# Substitutions in a nanobody against a bacterial single-stranded DNA-binding protein

Target, the single-stranded DNA-binding protein of Negativicoccus succinicivorans (possibly one domain of it): MTNNYISLIGNLTKDPVLRKTMRGDSVTNFTIGVWRAKNKTDFINVSVWGNLAEYVSNNCRKGNQVMVCGSLHIDKGKDDKYYTQVQADFVGRSEWKREPDEVEEEAADYSKFKQEMDEDIPY

Starting nanobody (VHH): QVQLQESGGGLVQAGESLRLSCAASGGTFTSYDHGWFRQAPGKEREFVASILALDGKTYAMDFVKGRFTISRDNSKNTLYLQMNSLKPEDTAVYYCAAIGAEYSYRDYDIGAYWGQGTQVTVSS

Modelled complex:
Amino acid sequence: MTNNYISLIGNLTKDPVLRKTMRGDSVTNFTIGVWRAKNKTDFINVSVWGNLAEYVSNNCRKGNQVMVCGSLHIDKGKDDKYYTQVQADFVGRSEWKREPDEVEEEAADYSKFKQEMDEDIPY
Amino acid sequence: QVQLQESGGGLVQAGESLRLSCAASGGTFTSYDHGWFRQAPGKEREFVASILALDGKTYAMDFVKGRFTISRDNSKNTLYLQMNSLKPEDTAVYYCAAIGAEYSYRDYDIGAYWGQGTQVTVSS
Repeated sequence: MTNNYISLIGNLTKDPVLRKTMRGDSVTNFTIGVWRAKNKTDFINVSVWGNLAEYVSNNCRKGNQVMVCGSLHIDKGKDDKYYTQVQADFVGRSEWKREPDEVEEEAADYSKFKQEMDEDIPY
Repeated sequence: QVQLQESGGGLVQAGESLRLSCAASGGTFTSYDHGWFRQAPGKEREFVASILALDGKTYAMDFVKGRFTISRDNSKNTLYLQMNSLKPEDTAVYYCAAIGAEYSYRDYDIGAYWGQGTQVTVSS
């Protein structure tokens, strides 16, 4: 029984990038666009770890539709801001069609935000 | 709270060695995981090597394994990166980082303290 469960289907906004932590663990962070309504797309940050991180970085690309299952995490950073992400224990490519679609503009906006966070060093 | 200051960067020729230092203050040095990251122009910052607070184990990425050695001196609150057999592709700004153990298994981007960086340039 889990107190915290989330399941999402959405499309990756950028190619995922595999990283290593200081503990030598593999992690991949990415963002999915989850359609809610006309002109309403939610952009959800997702993290995956270990072998799943390697799988996602090798097998998923910008625009791919994926199903993500995991738990919602909220962490307070040292800048006193709260960061929300889904820590996934499952990522499956759902059906991928040859319709590369649509969401490129939204992807560009959100990748700018994520890039800024990665470069925001508090010194 | 934690302050980190890198030193030891500079211009060297390929094949030479360089030793980076990172002086830490404003916290309990031994309670943090410490690491080195680097960022080349136009690229994302990437992990290079780390040494863990809990057991002193070290990790290094394959692209530097055998050439770079991370170490620390707890009595001087100083982290080191010995860089041997330097290549032009090692050219980057090198950053030291410290993160409390409660963050090191999550996402170091939101919980890490960073130095200002020191430039390492390796010419052919």

The site lay mostly on the target's strands and their connecting loops. Target M22, in one loop, was surrounded by nanobody F37, F47, S50 and I99, while target R23 formed a salt bridge with nanobody D33 and packed against L52 and Y59. The nanobody's CDR3 also reached target R19, D75, K76, K78 and Y83.

Numbering is sequential along each chain, with no antibody scheme. Every structure here, and every gain, loss or lack of change, was computed rather than measured. All substitutions were in the nanobody, and each design was compared with the parent sequence, meaning the best one up to that point.

## 1. A112N

The predicted effect of A112N was strongly negative. In the parent, this CDR3 alanine hydrogen-bonded through its backbone to target K78, but the variant could not be placed on the target with confidence. Asparagine has the same backbone groups, so its larger, polar side chain may have disturbed the loop.

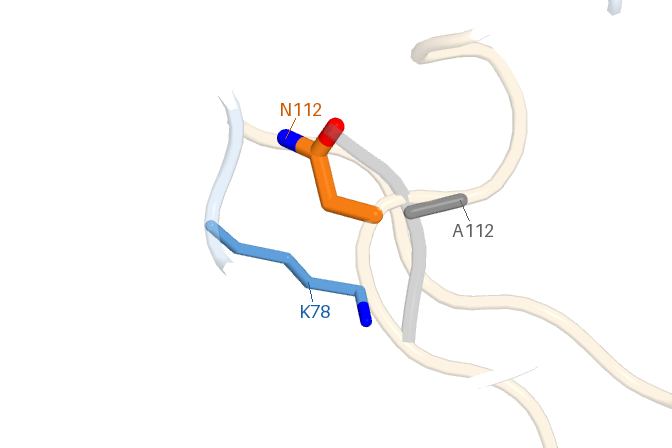
A112N laid onto the parent's pose near target K78, with the old side chain in gray, the new one in orange and target residues in blue. Only one of the repeated predictions is pictured each time, with dashes for its possible hydrogen bonds; the text follows the consensus of the predictions, so the two can differ.

## 2. G35A and Y108E

Together, G35A and Y108E had a large negative predicted effect. G35 in CDR1 had only grazed target M22, while Y108 in CDR3 had packed against target R19 and T21. No reliable complex emerged. Losing the aromatic surface or crowding M22 could each have been responsible.

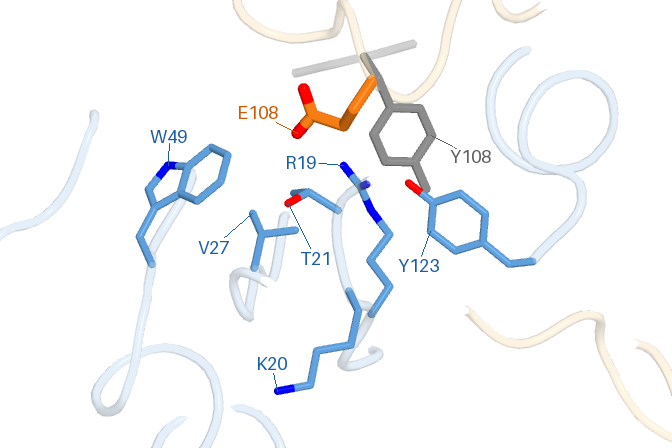
Y108E, with target residues including R19, K20, T21 and V27.

## 3. Y103S

Y103S was predicted to be essentially neutral. The CDR3 tyrosine had hydrogen-bonded to the backbone of target K76, whereas serine only brushed target R23. Nanobody A101 gained a backbone hydrogen bond to R23 and A112 lost its bond to target K78, so the changes may have offset one another. The parent was kept.

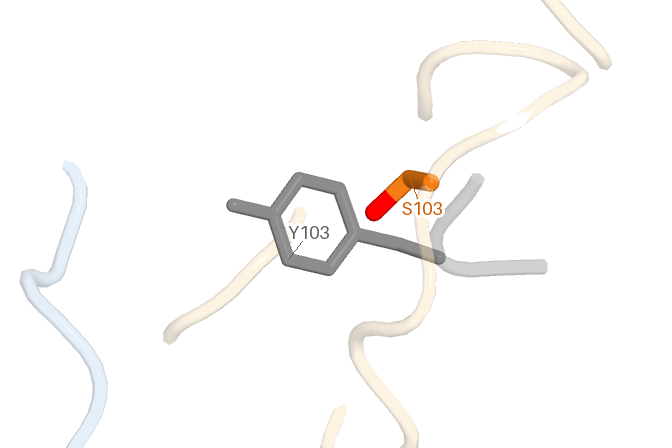
Y103S with the old nanobody laid onto the new pose, where no target residue is close enough to be drawn.

## 4. D109S

For D109S, the predicted effect was sharply negative. This CDR3 aspartate had formed a salt bridge with target R19, and with serine the binding position became uncertain. Serine cannot supply the negative charge, which probably mattered in this parent.

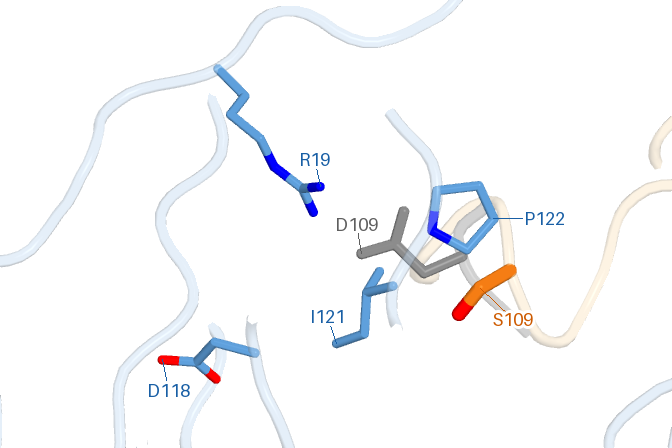
D109S, with target R19, D118, I121 and P122.

## 5. R106W

R106W had a positive predicted effect and became the parent sequence. The CDR3 arginine had packed against target D75 and formed a salt bridge with it. Tryptophan kept a hydrogen bond to D75, packed across target N29, N45, S47 and Q85, and hydrogen-bonded to N29 through its backbone.

An indole ring offers a broad, flat face with an NH donor on its edge, which plausibly suited this patch of polar strand residues. Elsewhere, nanobody D109 gained a backbone hydrogen bond to target K78, and nanobody D107 lost its salt bridge with target R19.

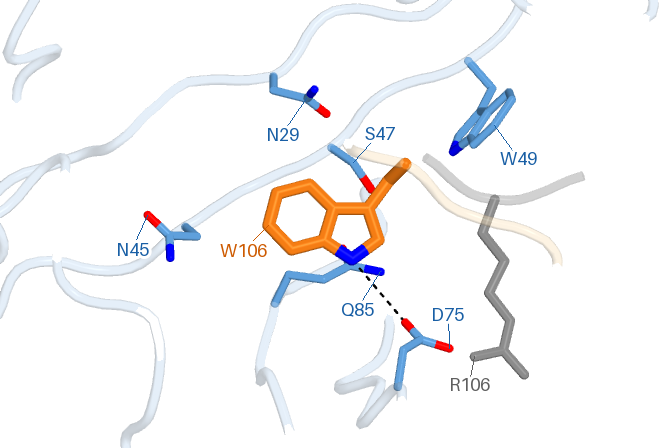
R106W with the old nanobody laid onto the new pose, beside target N29, N45, S47, W49, D75 and Q85.

## 6. S50A

A strongly negative effect was predicted for S50A. The CDR2 serine had packed against target M22 and hydrogen-bonded to its backbone, and the alanine variant had no dependable docked structure. Since alanine differs only by the missing hydroxyl, that hydrogen bond probably helped hold the M22 loop in place.

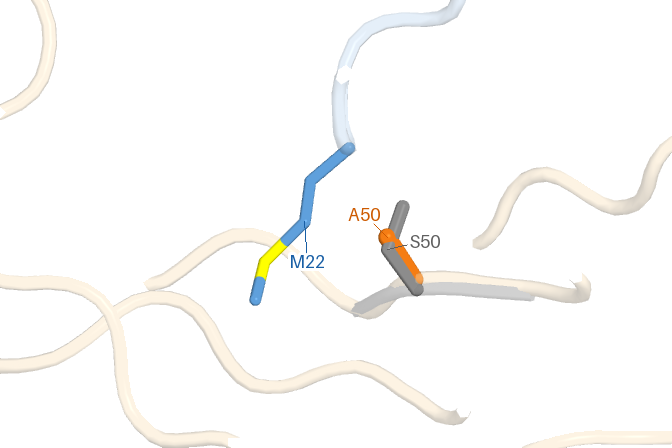
S50A laid onto the parent's pose, next to target M22.

## 7. Y108N and A112S

Combining Y108N with A112S gave a strongly negative predicted effect. In this parent, Y108 packed against target T21 and M22 and hydrogen-bonded to the M22 backbone, while A112 still bonded to target K78. The variant's placement was unresolved. Asparagine probably could not match tyrosine's reach and surface, but the serine may also have contributed.

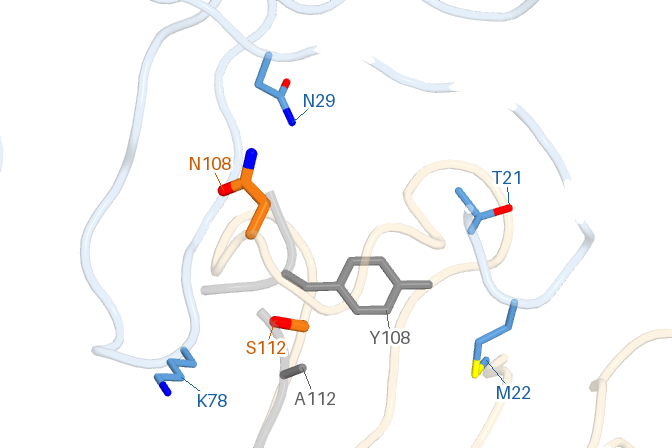
Y108N and A112S, with target T21, M22, N29 and K78.

## 8. G35E and D109R

The predicted effect of G35E with D109R was heavily negative. G35 had sat at the edge of target M22, and D109 had made a backbone hydrogen bond to target K78. No credible arrangement was found for the new pair of chains. Glutamate may have crowded the methionine, or arginine may have been repelled by this basic site.

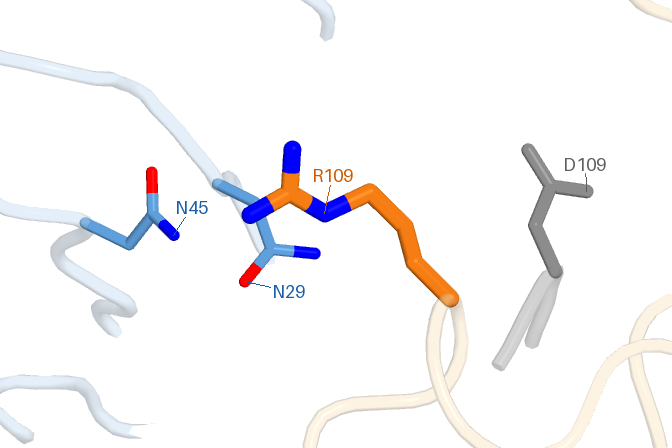
D109R, with target N29 and N45.

## 9. I110G

I110G was strongly negative in its predicted effect. The CDR3 isoleucine had packed against target Y83 and shared a backbone-to-backbone hydrogen bond with target K78. With glycine, the complex could not be modelled confidently. Removing the side chain probably both took away hydrophobic packing and loosened the backbone that paired with K78.

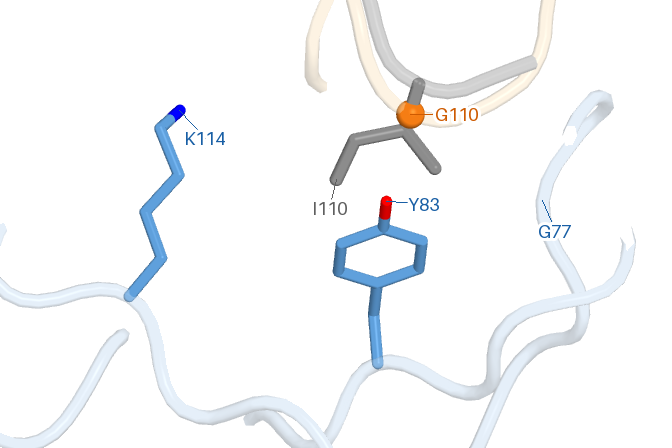
I110G, with target G77, Y83 and K114.

## 10. A112E

With A112E, the predicted effect was markedly negative, and no trustworthy pose remained. The parent's contact with target K78 ran through the alanine backbone, so a nearby lysine was no guarantee that an acid would help. As with asparagine, the loop may not have accommodated a larger polar group.

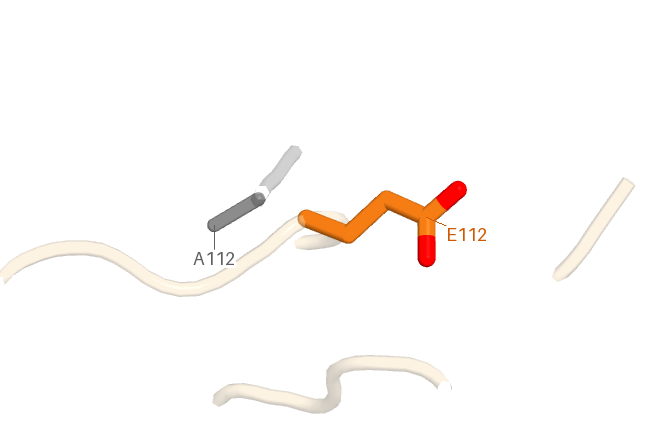
A112E, with no target residue close enough to be drawn.

## 11. I110L and Y113W

The predicted effect of I110L with Y113W was positive, and both were carried forward. Leucine preserved isoleucine's packing on target Y83 and its backbone bond with target K78. Tryptophan, also in CDR3, packed against K78 as tyrosine had.

Nanobody Y103 gained packing on target K76 and K78, and Y105 on target T21. Meanwhile, nanobody Y108 lost packing on target M22, and D109 lost its bond to K78. A larger ring might cover the lysine's aliphatic stem better, but neither substitution was tested alone, so neither could take the credit.

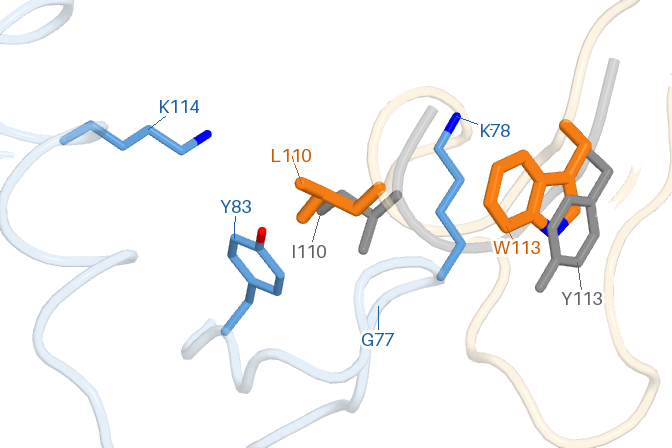
I110L and Y113W, with target G77, K78, Y83 and K114.

## 12. D107Y

D107Y produced a large negative predicted effect. The CDR3 aspartate had only lightly contacted target N29. Tyrosine packed against target D75 instead, and the nanobody shifted on the target. Its Y105 gained packing on target W49, but Y59 lost target G24, and Y103 lost target K76 and G77. The new ring apparently fitted at the expense of established contacts.

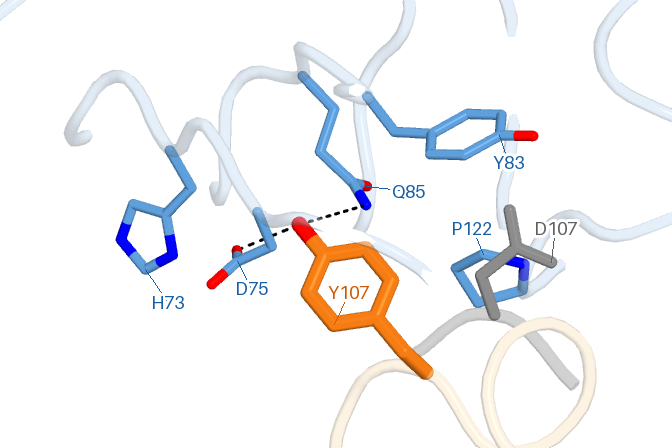
D107Y with the old nanobody laid onto the new pose, near target H73, D75, Y83, Q85 and P122.

## 13. G111W

Prediction gave G111W a strongly negative effect. This CDR3 glycine had scarcely met target K78, and the tryptophan variant had no well-defined position on the target. Sitting between L110 and A112, which both bonded to K78, glycine may have allowed a close approach or a backbone shape that tryptophan could not.

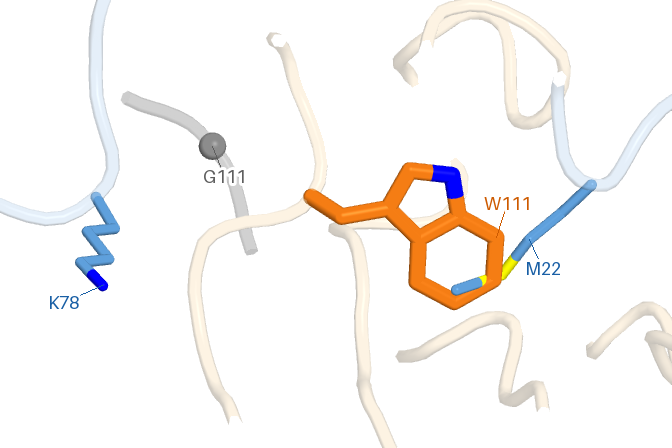
G111W laid onto the parent's pose, with target M22 and K78.

## 14. I99H

For I99H the predicted effect was positive, making it the new parent sequence. Both side chains at this CDR3 position packed against target M22, so the direct contact did not explain the gain.

Elsewhere, the backbones of nanobody Y105 and W106 gained hydrogen bonds to target R19, and L110 gained packing on target G77. Lost were the salt bridge from nanobody E44 to R19, the W106 backbone bond to target N29, and Y108's packing on target T21. The flat histidine ring may have let CDR3 settle differently.

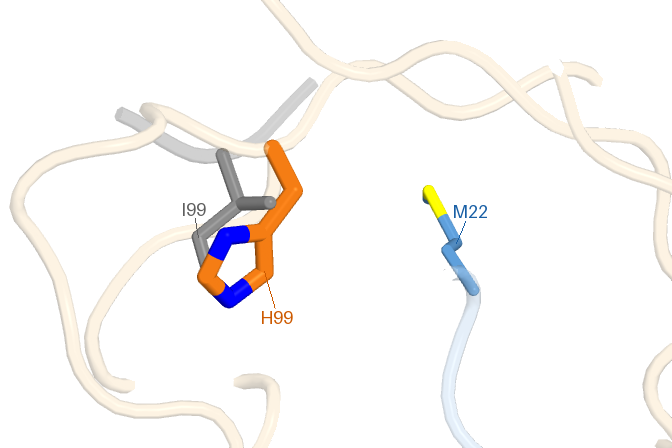
I99H, next to target M22.

## 15. Y103F and D109K

Y103F and D109K together had a strongly negative predicted effect. Phenylalanine packed against target K76, G77 and K78 just as tyrosine had, and lysine, like the aspartate, hardly contacted K78. Nanobody Y108 regained target T21, but Y105 and W106 lost their backbone bonds to target R19, and Y105 lost packing on target M22.

Charge reversal near a basic surface was a reasonable suspect, since every design that removed D109 fared badly. The missing tyrosine hydroxyl could not be ruled out, however.

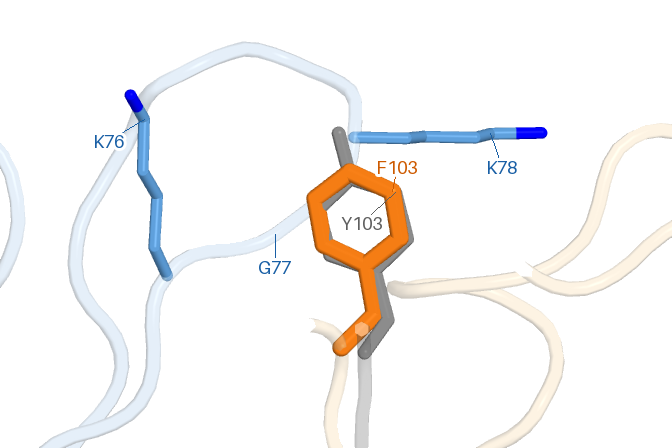
Y103F, with target K76, G77 and K78.

## 16. G111V

The predicted effect of G111V was severely negative. Glycine had made only marginal contact with target K78, yet valine left the complex without a convincing pose. Valine is much smaller than tryptophan, so the shared result suggested a need for glycine's flexibility or its lack of a side chain.

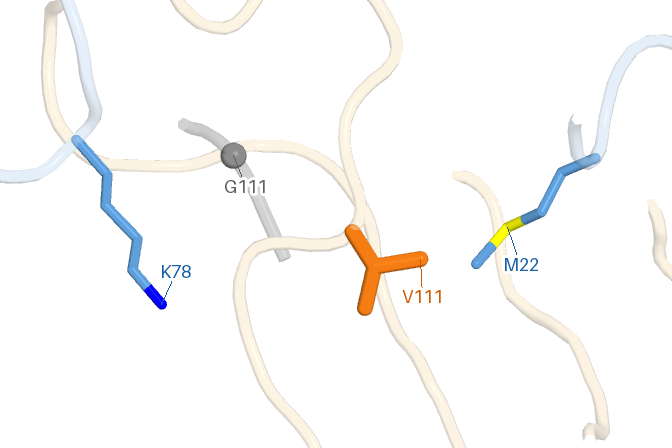
G111V laid onto the parent's pose, with target M22 and K78.

## 17. A97L

A97L had a negative predicted effect. Alanine, at the base of CDR3, had just reached target M22, and leucine packed against it. Nanobody W106 also gained packing on target W49, and Y108 on target T21. However, S104 lost target D75, and Y105 lost both its backbone bond to target R19 and its packing on M22. The extra bulk may have displaced CDR3.

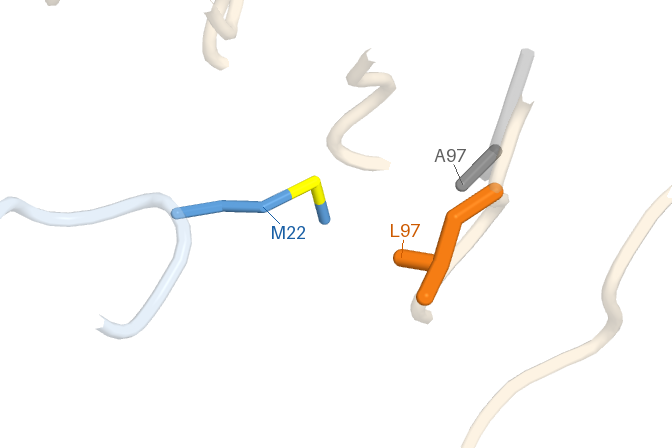
A97L, next to target M22.

## The resulting nanobody

The best was design 14, carrying I99H, R106W, I110L and Y113W. It was predicted to be far better than the start, although confidence in its modelled interface was only moderate.

Final sequence: QVQLQESGGGLVQAGESLRLSCAASGGTFTSYDHGWFRQAPGKEREFVASILALDGKTYAMDFVKGRFTISRDNSKNTLYLQMNSLKPEDTAVYYCAAHGAEYSYWDYDLGAWWGQGTQVTVSS

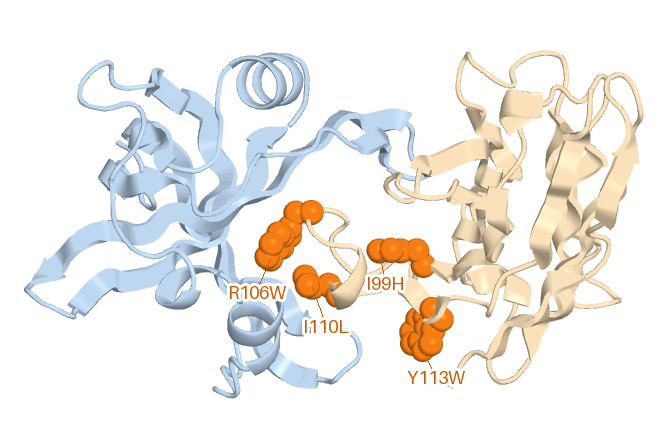
The whole final complex, with the target in pale blue, the nanobody in pale orange and the substituted side chains as orange spheres.

## What the predictions favored

The modelled interface centered on target M22 and R23. Nanobody F37, F47, H99 and Y105 packed around M22, while D33, L52 and Y59 met R23, although most of these positions were never varied. The predictions favored keeping the serine hydroxyl at 50 and preferred histidine to isoleucine at 99.

Along CDR3, they favored tryptophan at 106, covering the target's polar strand surface while bonding to D75, and an aliphatic side chain at 110 against target Y83. An aromatic residue at 113 lay against target K78, with tryptophan favored only in combination with L110. Tyrosine at 108 looked worth keeping, though it was only replaced in double substitutions, as did aspartate at 109.

The predictions disfavored replacing G111, putting larger polar residues at 112, and adding bulk at 97 or 107. More tentatively, they argued against positive charge at 109 and against enlarging G35. At this site, a residue with little direct contact was often a poor place to add a larger side chain.